# A minibinder against a Syntrophorhabdus helix-turn-helix protein

Let us begin with a phenylalanine. It sits on one of the target's helices, and all three helices of the starting binder reached in to touch it. The target is a helix-turn-helix domain protein from unclassified Syntrophorhabdus, possibly just one domain of it, and the binder is 83 residues long.

Here is the target: MKEVKIDYKRIPNCLRKCRKIAGYSQKQVALLLGIENAGMISRWENGSCFPSPVNIFRLAAVYHTMADALYIDLLRAVRREIQARRNQLEARRELVPE

And here is the starting design: DDLDRFFERQVRQAPGAEDLFDRFMDLLLIFIVMAKFLYEQSREAGDDDERRELERELRDTQRFIIRLIAFFATVMAERSRES

Predicted starting complex, target first:
């Protein structure tokens, strides 16, 4: 029915939540990762960009969690988009096997 | 620096083959979305230096995806030999 689209200007994520649960400030995370600019942590959390794949795993280690947990909201958004697309195609009989 | 170490941690934290597969597919999806994001940003880049940097990040992400798939295939092969 309703189509859900990923807004690449605001990437859904759980980074801020995971950081706060782990008890770190943005400055502390930047220090732990060897990143000079704590503003990069803020940009990742706001969904303006992605960390590199290596930094995603490093964040998971710092927060004592799994890499996929950091982006569970993104996964949920993608699943909703796929399900909405599947429903659309099924309504047009383009996906259902005959 | 050591992608094998990061991937091995994912395997150790998965309780069984089905959970490992689901977790791998979730990771793969995240990085595919990341690659799509980088590609679209490179097409909208305002100058050549920005575009080249985004294209480099895209290639690095694509190589990472390939290594993730290869690692997962190895792990699944090892687990099927347990039976």
């Amino acid at each position: 029915m309703k189509e859900v689209k990923i807004d690449y200007k605001r990437i859904p994520n759980c980074l801020r939540k995971c950081r706060k649960i782990a008890g770190y400030s943005q400055k502390q995370v930047a220090l732990l990762l060897g990143i000079e600019n704590a503003g990069m942590i803020s940009r990742w959390e706001n969904g303006s960009c992605f960390p590199s794949p290596v930094n995603i795993f490093r964040l998971a280690a710092v927060y004592h969690t799994m890499a996929d947990a950091l982006y569970i909201d993104l996964l949920r958004a993608v699943r909703r988009e796929i399900q909405a697309r599947r429903n659309q195609l099924e309504a047009r009989r383009e996906l259902v096997p005959e | 620096d050591d992608l094998d170490r990061f991937f091995e941690r994912q395997v150790r934290q998965a309780p069984g083959a089905e959970d490992l597969f689901d977790r791998f597919m979730d990771l793969l999806l995240i990085f595919i979305v990341m690659a799509k994001f980088l590609y679209e940003q490179s097409r909208e880049a305002g100058d050549d230096d920005e575009r080249r940097e985004l294209e480099r990040e895209l290639r690095d992400t694509q190589r990472f995806i390939i290594r993730l798939i290869a690692f997962f295939a190895t792990v699944m092969a090892e687990r099927s030999r347990e039976s």

All the structures and binding effects you will meet were computed, not measured at the bench. Each mutant was made from the best binder so far, the current lead, and every change names a binder residue.

## Phe31Gln and Glu40Gln

The binder bearing Phe31Gln and Glu40Gln was predicted to fall far short of the current lead. On its second helix, Phe31 had rested against the target's Pro53 and Phe57, and Glu40 against the target's Tyr8. The mutant could not be placed reliably. A polar amide probably suited that greasy patch poorly, although either change could have been responsible.

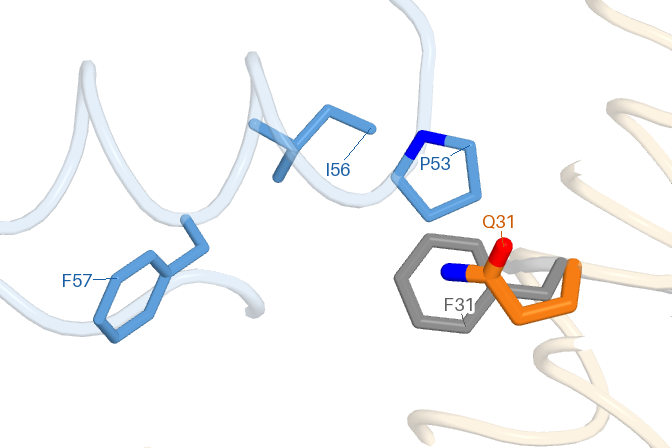
Phe31Gln beside the target's Pro53, Ile56 and Phe57, with the old side chain gray, the new one orange and target residues blue. These views use one predicted model apiece and draw its polar contacts as dashes; the discussion ignores those that don't recur across predictions.

## Leu27Val and Met34Leu

With the current lead as the baseline, Leu27Val and Met34Leu sharply lowered predicted affinity. Leu27 had met the target's Ala67 and Asp68, and Met34 the target's Phe50 and Pro53. No trustworthy complex emerged. Both replacements were still hydrophobic, so perhaps reach or shape mattered.

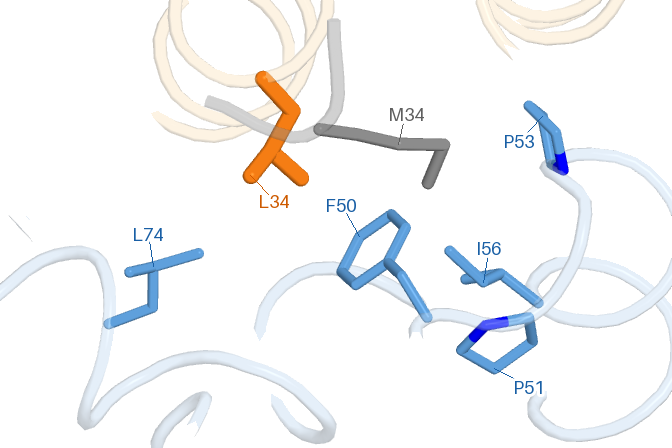
Met34Leu with the target's Phe50, Pro51, Pro53, Ile56 and Leu74.

## Phe31Tyr

In terms of predicted binding, Phe31Tyr was a long step backward. Just one added hydroxyl left the binder without a dependable placement. I would infer that the space by the target's Pro53 and Phe57 had little tolerance for extra bulk or polarity.

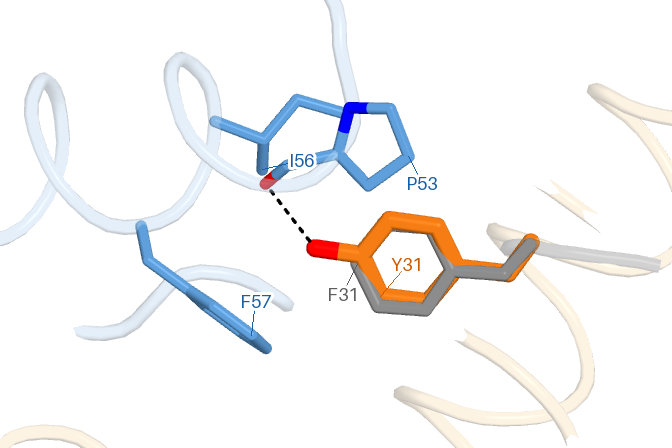
Phe31Tyr with the target's Pro53, Ile56 and Phe57.

## Leu29Thr

Binding was modelled for Leu29Thr, and the change helped. On the second helix, threonine touched the target's Leu75 and Val78 just as leucine had, so the contacts did not explain the gain. This mutant became the current lead.

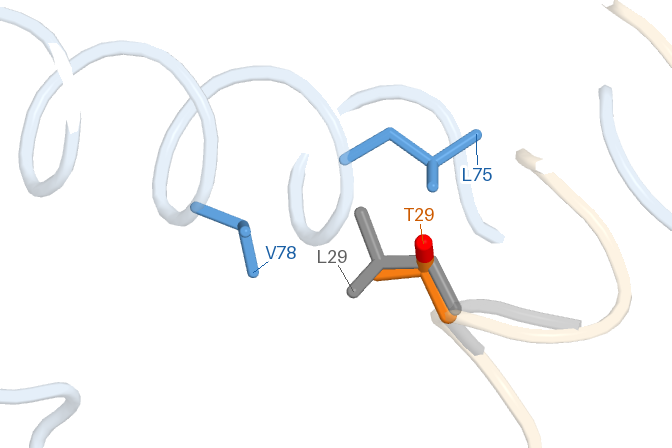
Leu29Thr with the target's Leu75 and Val78.

## Ile30Thr and Phe37Val

The binder bearing Ile30Thr and Phe37Val badly underperformed the current lead in the prediction. Ile30 had nestled among the target's Asp68, Tyr71 and Leu75, while Phe37 had covered the target's Tyr8, Ile11, Cys49 and Phe50. The mutant's position was uncertain, plausibly because too much hydrophobic surface had gone.

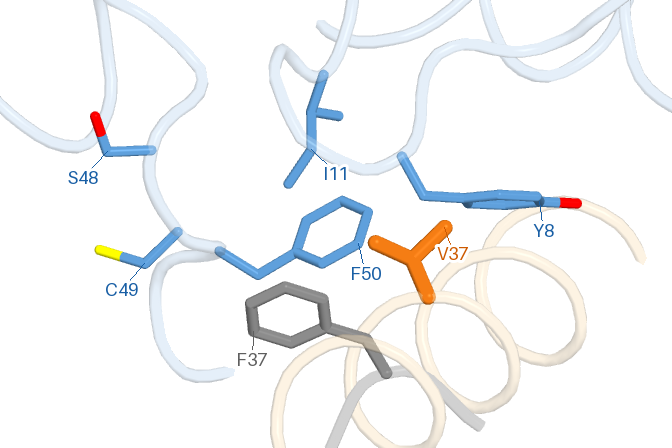
Phe37Val with the target's Tyr8, Ile11, Ser48, Cys49 and Phe50.

## Leu27Trp and Phe31Trp

Against the current lead, Leu27Trp and Phe31Trp greatly reduced expected affinity. Both original side chains had leaned on the target's Phe57, a helical turn apart. No convincing arrangement was found, and two bulky indoles may simply have overcrowded the spot.

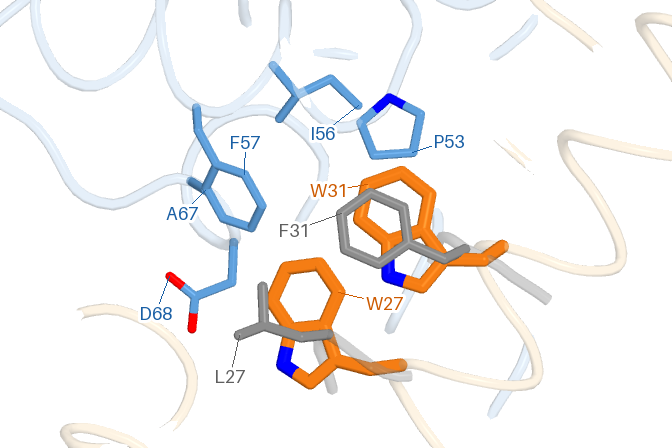
Leu27Trp and Phe31Trp with the target's Pro53, Ile56, Phe57, Ala67 and Asp68.

## Phe6Leu

For predicted binding, Phe6Leu was neither a gain nor a loss. Leucine kept the first helix in touch with the target's Phe57, so a ring seemed unnecessary here. The binder's Gln10 also gained a hydrogen bond to the backbone of the target's Ala67, but the current lead stayed.

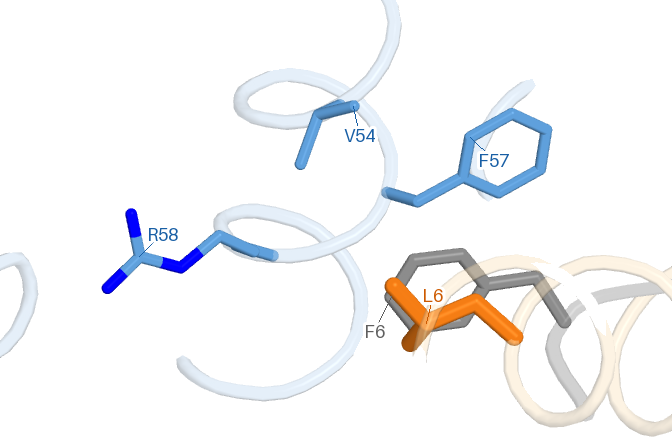
Phe6Leu with the target's Val54, Phe57 and Arg58.

## Met34Leu, Phe37Ser and Glu40Arg

Binding was computed for Met34Leu, Phe37Ser and Glu40Arg, which together hurt it severely. This stretch of the second helix had lain across the target's Tyr8, Ile11, Cys49, Phe50 and Pro53. The mutant had no credible docking. Losing the aromatic ring was one possible cause among three changes.

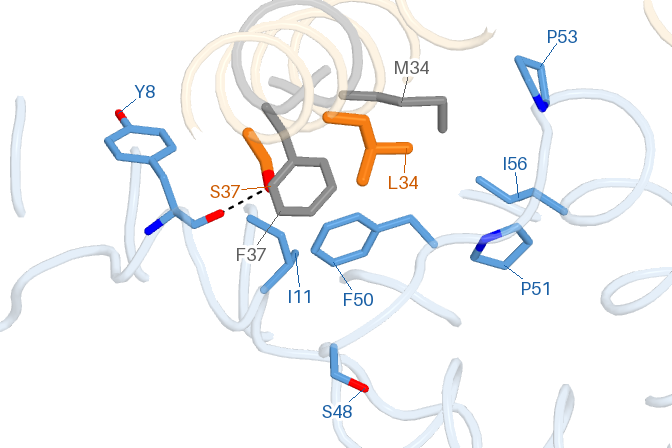
Phe37Ser and Met34Leu with the target's Tyr8, Ile11, Ser48, Phe50, Pro51, Pro53 and Ile56.

## Arg23His

The binder bearing Arg23His was predicted to perform like the current lead, and was not kept. Both side chains touched the target's Met66, while a salt bridge to the target's Asp68 became a hydrogen bond. Apparently a polar partner was enough.

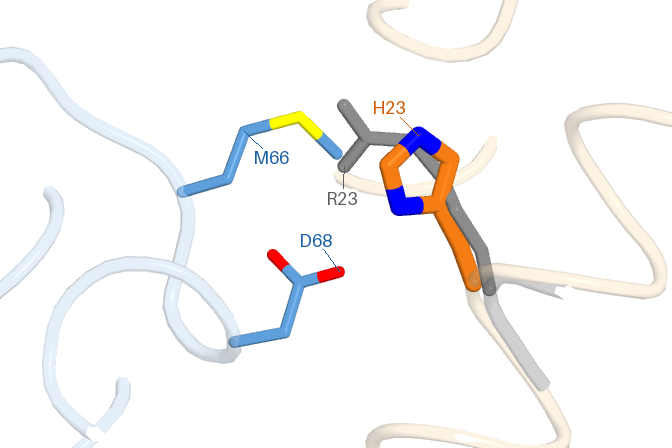
Arg23His with the target's Met66 and Asp68.

## Phe7Tyr and Gln10His

Relative to the current lead, Phe7Tyr and Gln10His kept predicted affinity at baseline. On the first helix, Phe7 had only grazed the target's Phe57, and Gln10 the target's Phe57 and Met66. The replacements sat more snugly, with histidine also reaching the target's Ala67. Notice that closer contact brought no clear benefit; neither change was retained.

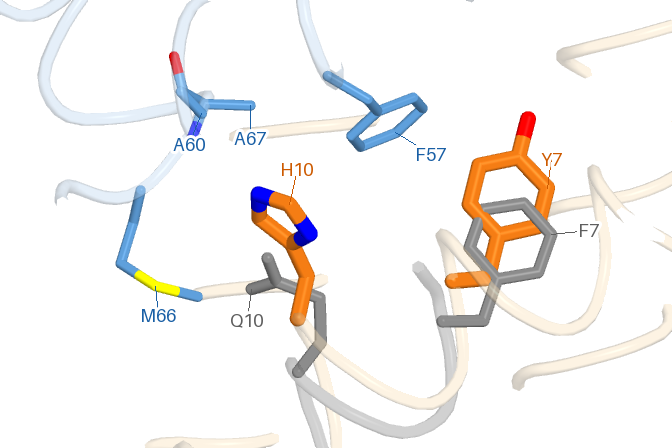
Gln10His and Phe7Tyr with the target's Phe57, Ala60, Met66 and Ala67.

## Asp26Asn, Met34Leu and Phe72Ala

In terms of modelled binding, Asp26Asn, Met34Leu and Phe72Ala were a step backward. Asp26 had formed a salt bridge with the target's Arg79 while sitting near a like charge, the target's Asp68. Asparagine hydrogen-bonded to both.

Leu34 kept methionine's partners, but the binder's Leu27 lost the target's Ala67 and Asp68, while its Ile30 and Phe31 picked up the target's Phe50 and Ile56, respectively. Position 72, on the third helix, had no lasting target contact. The second helix may have shifted, through which change I cannot say.

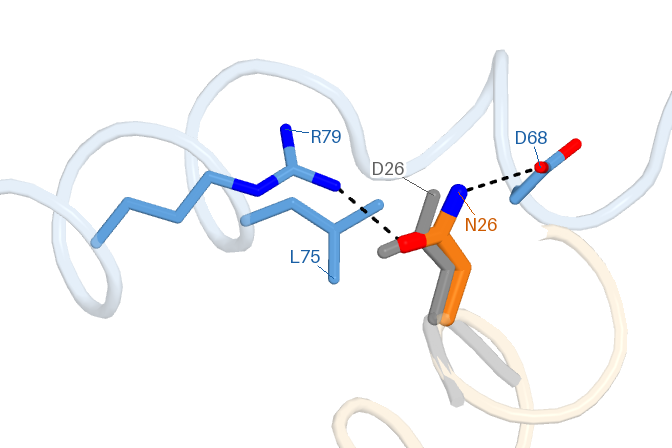
Asp26Asn with the target's Asp68, Leu75 and Arg79.

## Asp26Leu, Thr29Trp and Ile30Ser

Binding was predicted for Asp26Leu, Thr29Trp and Ile30Ser, which hurt it greatly. All three original residues had touched the target's Leu75, and the mutant's placement was unreliable. Leucine cannot pair with the target's Arg79, tryptophan is bulky, and serine offers little hydrophobic surface; any of these might have contributed.

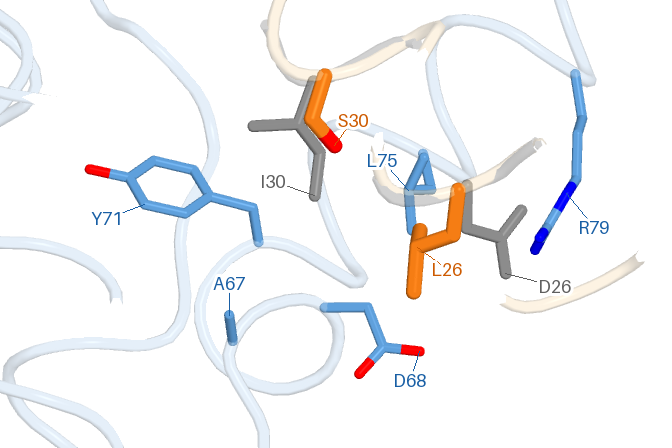
Asp26Leu and Ile30Ser, overlaid on the earlier design's pose, with the target's Ala67, Asp68, Tyr71, Leu75 and Arg79.

## Ile30Leu, Phe31Leu and Phe64Arg

The binder bearing Ile30Leu, Phe31Leu and Phe64Arg was computed to trail the current lead by a wide margin. Phe64, from the third helix, had joined Phe31 on the target's Pro53 and Phe57. No firm binding geometry appeared. Removing both rings and bringing in a charge probably disrupted that cluster, though reshaping position 30 may also have mattered.

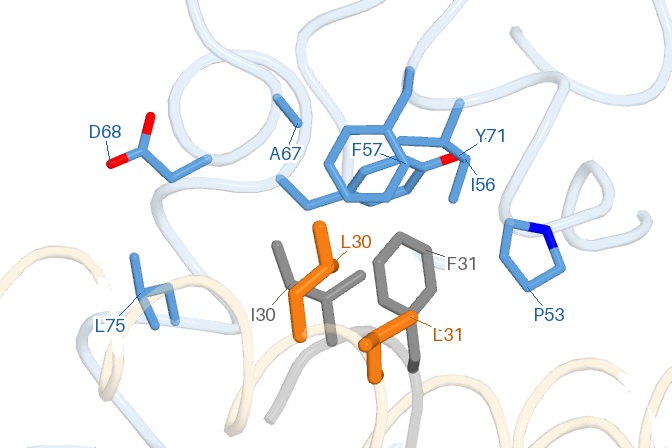
Ile30Leu and Phe31Leu with the target's Pro53, Ile56, Phe57, Ala67, Asp68, Tyr71 and Leu75.

## Phe6Leu, Asp26Asn and Lys36Arg

With the current lead as the baseline, Phe6Leu, Asp26Asn and Lys36Arg raised predicted affinity. Leu6 stayed on the target's Phe57, and Asn26 again hydrogen-bonded to the target's Asp68 and Arg79. Lys36 had just brushed the target's Tyr8, whereas arginine hydrogen-bonded to the backbone of the target's Val4. The binder's Arg9 also gained contact with the target's Ala61.

Since Phe6Leu alone had been neutral, relief of charge repulsion and the new hydrogen bonds were the likelier explanations, though I cannot separate them. All three changes were carried forward.

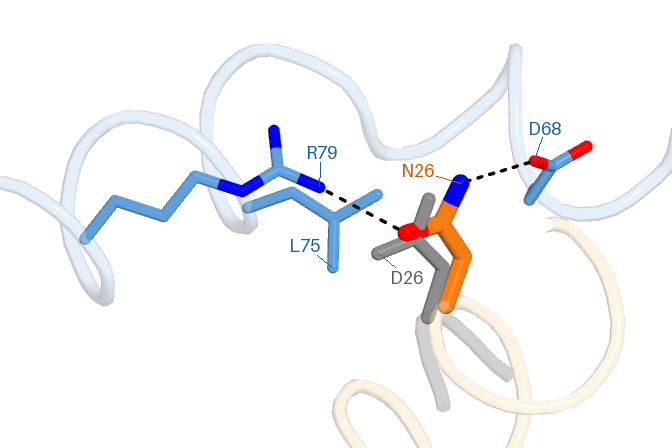
Asp26Asn with the target's Asp68, Leu75 and Arg79.

## Asp60Glu

For expected binding, Asp60Glu was neither an advance nor a retreat, and it was set aside. Neither side chain on the third helix steadily engaged the target. The binder's Arg9 and Val33 let go of the target's Ala61 and Tyr8, respectively, at no evident cost.

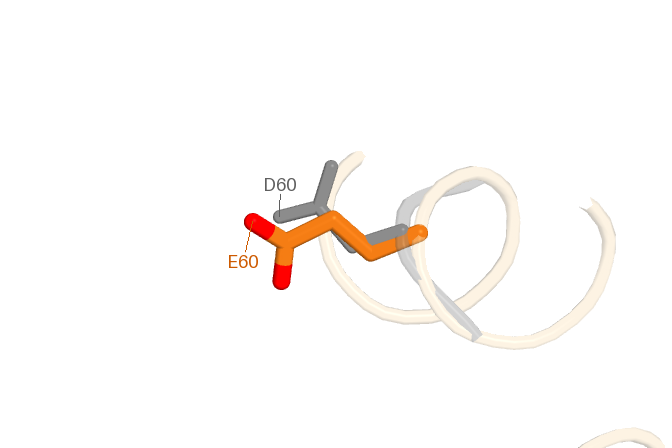
Asp60Glu, with no target residue near enough to be drawn.

## Arg23His and Glu40Arg

Binding was modelled for Arg23His and Glu40Arg, which helped it. Histidine again hydrogen-bonded to the target's Asp68 and touched the target's Met66. Glu40 had only skimmed the target's Tyr8, but arginine formed a salt bridge with the target's Glu3. So did the binder's Arg36, while its Phe37 lost the target's Tyr8.

Arg23His had been neutral in an earlier background, which suggested, without proving, that the new charge pairing was responsible. This mutant became the current lead.

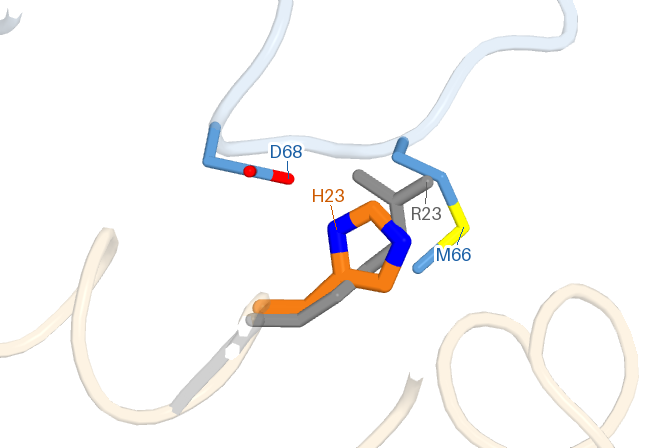
Arg23His with the target's Met66 and Asp68.

## Met34Leu, Phe37Ser and Glu55Gln

The binder bearing Met34Leu, Phe37Ser and Glu55Gln was predicted to do far worse than the current lead. Both Leu34 and Ser37 still touched the target's Phe50, but the former lost the target's Pro53 and the latter the target's Ile11. Position 55, on the third helix, made no sustained target contact. Thinner hydrophobic coverage was a reasonable suspect.

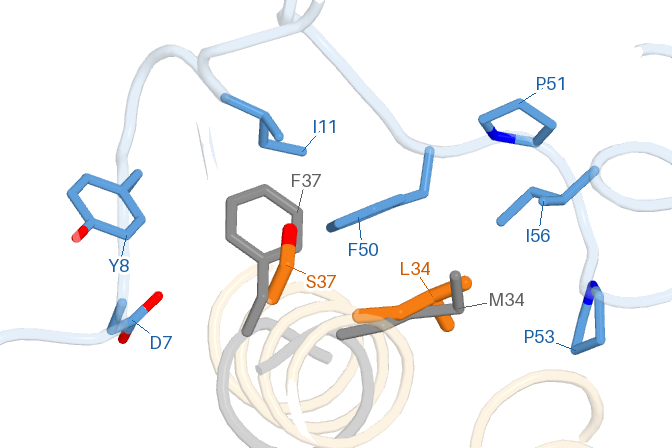
Phe37Ser and Met34Leu with the target's Asp7, Tyr8, Ile11, Phe50, Pro51, Pro53 and Ile56.

## Met25Glu, Met34Leu and Phe37Ser

Compared with the current lead, Met25Glu, Met34Leu and Phe37Ser steeply lowered computed affinity. Position 25, on the second helix, had no regular target partner. This time Leu34 kept its contacts, yet Ser37 again missed the target's Ile11, and the binder's Arg36 lost its salt bridge to the target's Glu3. That hinted at the missing ring, but Phe37Ser was never tried without Met34Leu.

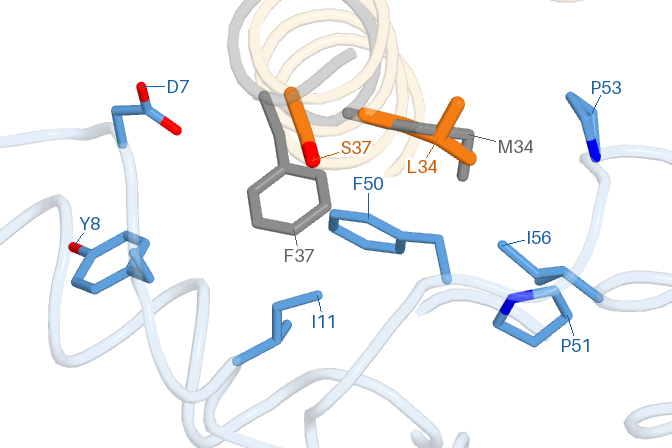
Met34Leu and Phe37Ser with the target's Asp7, Tyr8, Ile11, Phe50, Pro51, Pro53 and Ile56.

## Leu3Phe, Gln10Asp and Asn26Thr

In terms of predicted binding, Leu3Phe, Gln10Asp and Asn26Thr were a large step backward. On the first helix, Phe3 settled against the target's Pro53 and Val54, where leucine had scarcely reached Val54. Asp10 kept the backbone hydrogen bond to the target's Ala67 but stopped packing against that residue and the target's Met66. Thr26 lost the hydrogen bonds to the target's Asp68 and Arg79.

The binder's Leu6 and Leu27 also shed contacts. These losses presumably outweighed what the new ring added.

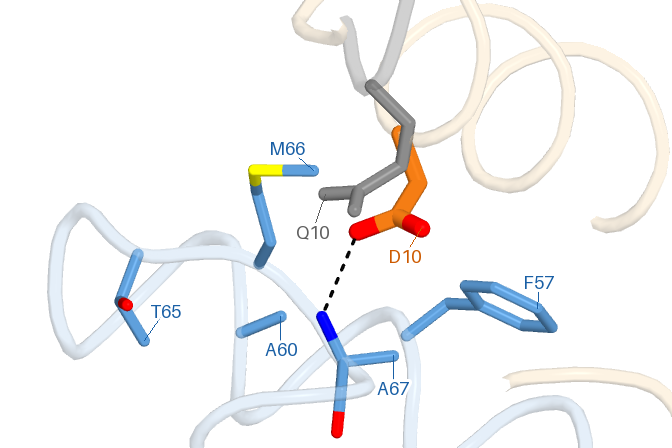
Gln10Asp with the target's Phe57, Ala60, Thr65, Met66 and Ala67.

## The final design

The best design overall carried Phe6Leu, Arg23His, Asp26Asn, Leu29Thr, Lys36Arg and Glu40Arg. It was predicted to bind far better than the starting design, with a confidently modelled interface.

Here is its sequence: DDLDRLFERQVRQAPGAEDLFDHFMNLLTIFIVMARFLYRQSREAGDDDERRELERELRDTQRFIIRLIAFFATVMAERSRES

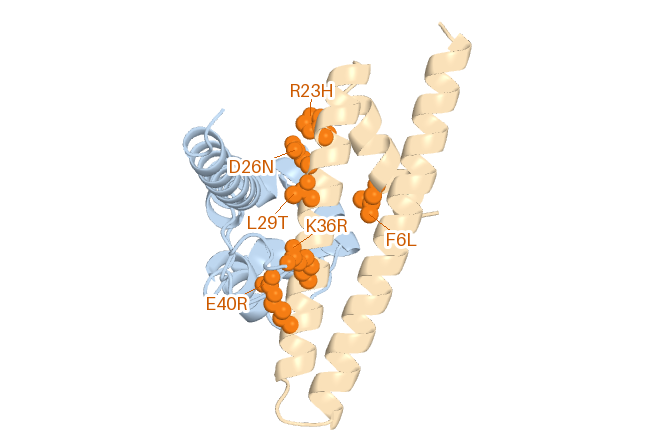
The whole final complex, with the target pale blue, the binder pale orange and side chains differing from the start as orange spheres.

## What this target wants

The predictions favored preserving a hydrophobic center. That meant the binder's Phe31 and Phe64 on the target's Pro53 and Phe57, with the binder's Leu27 alongside. It also meant Ile30 against the target's Tyr71 and Leu75, Met34 against the target's Phe50 and Pro53, and Phe37 against the target's Ile11 and Phe50. Every mutant altering one of these fared worse, although only position 31 was tested alone.

Around that center, the predictions favored polar partners: a neutral asparagine at binder position 26 between the target's Asp68 and Arg79, and arginines at 36 and 40 facing the target's Glu3. Threonine was preferred to leucine at binder position 29. There was latitude for leucine or phenylalanine at binder position 6, histidine or arginine at 23, and glutamine or histidine at 10.

Finally, they argued against shrinking, enlarging or adding polarity to the central side chains, even by a single hydroxyl next to the phenylalanine we began with.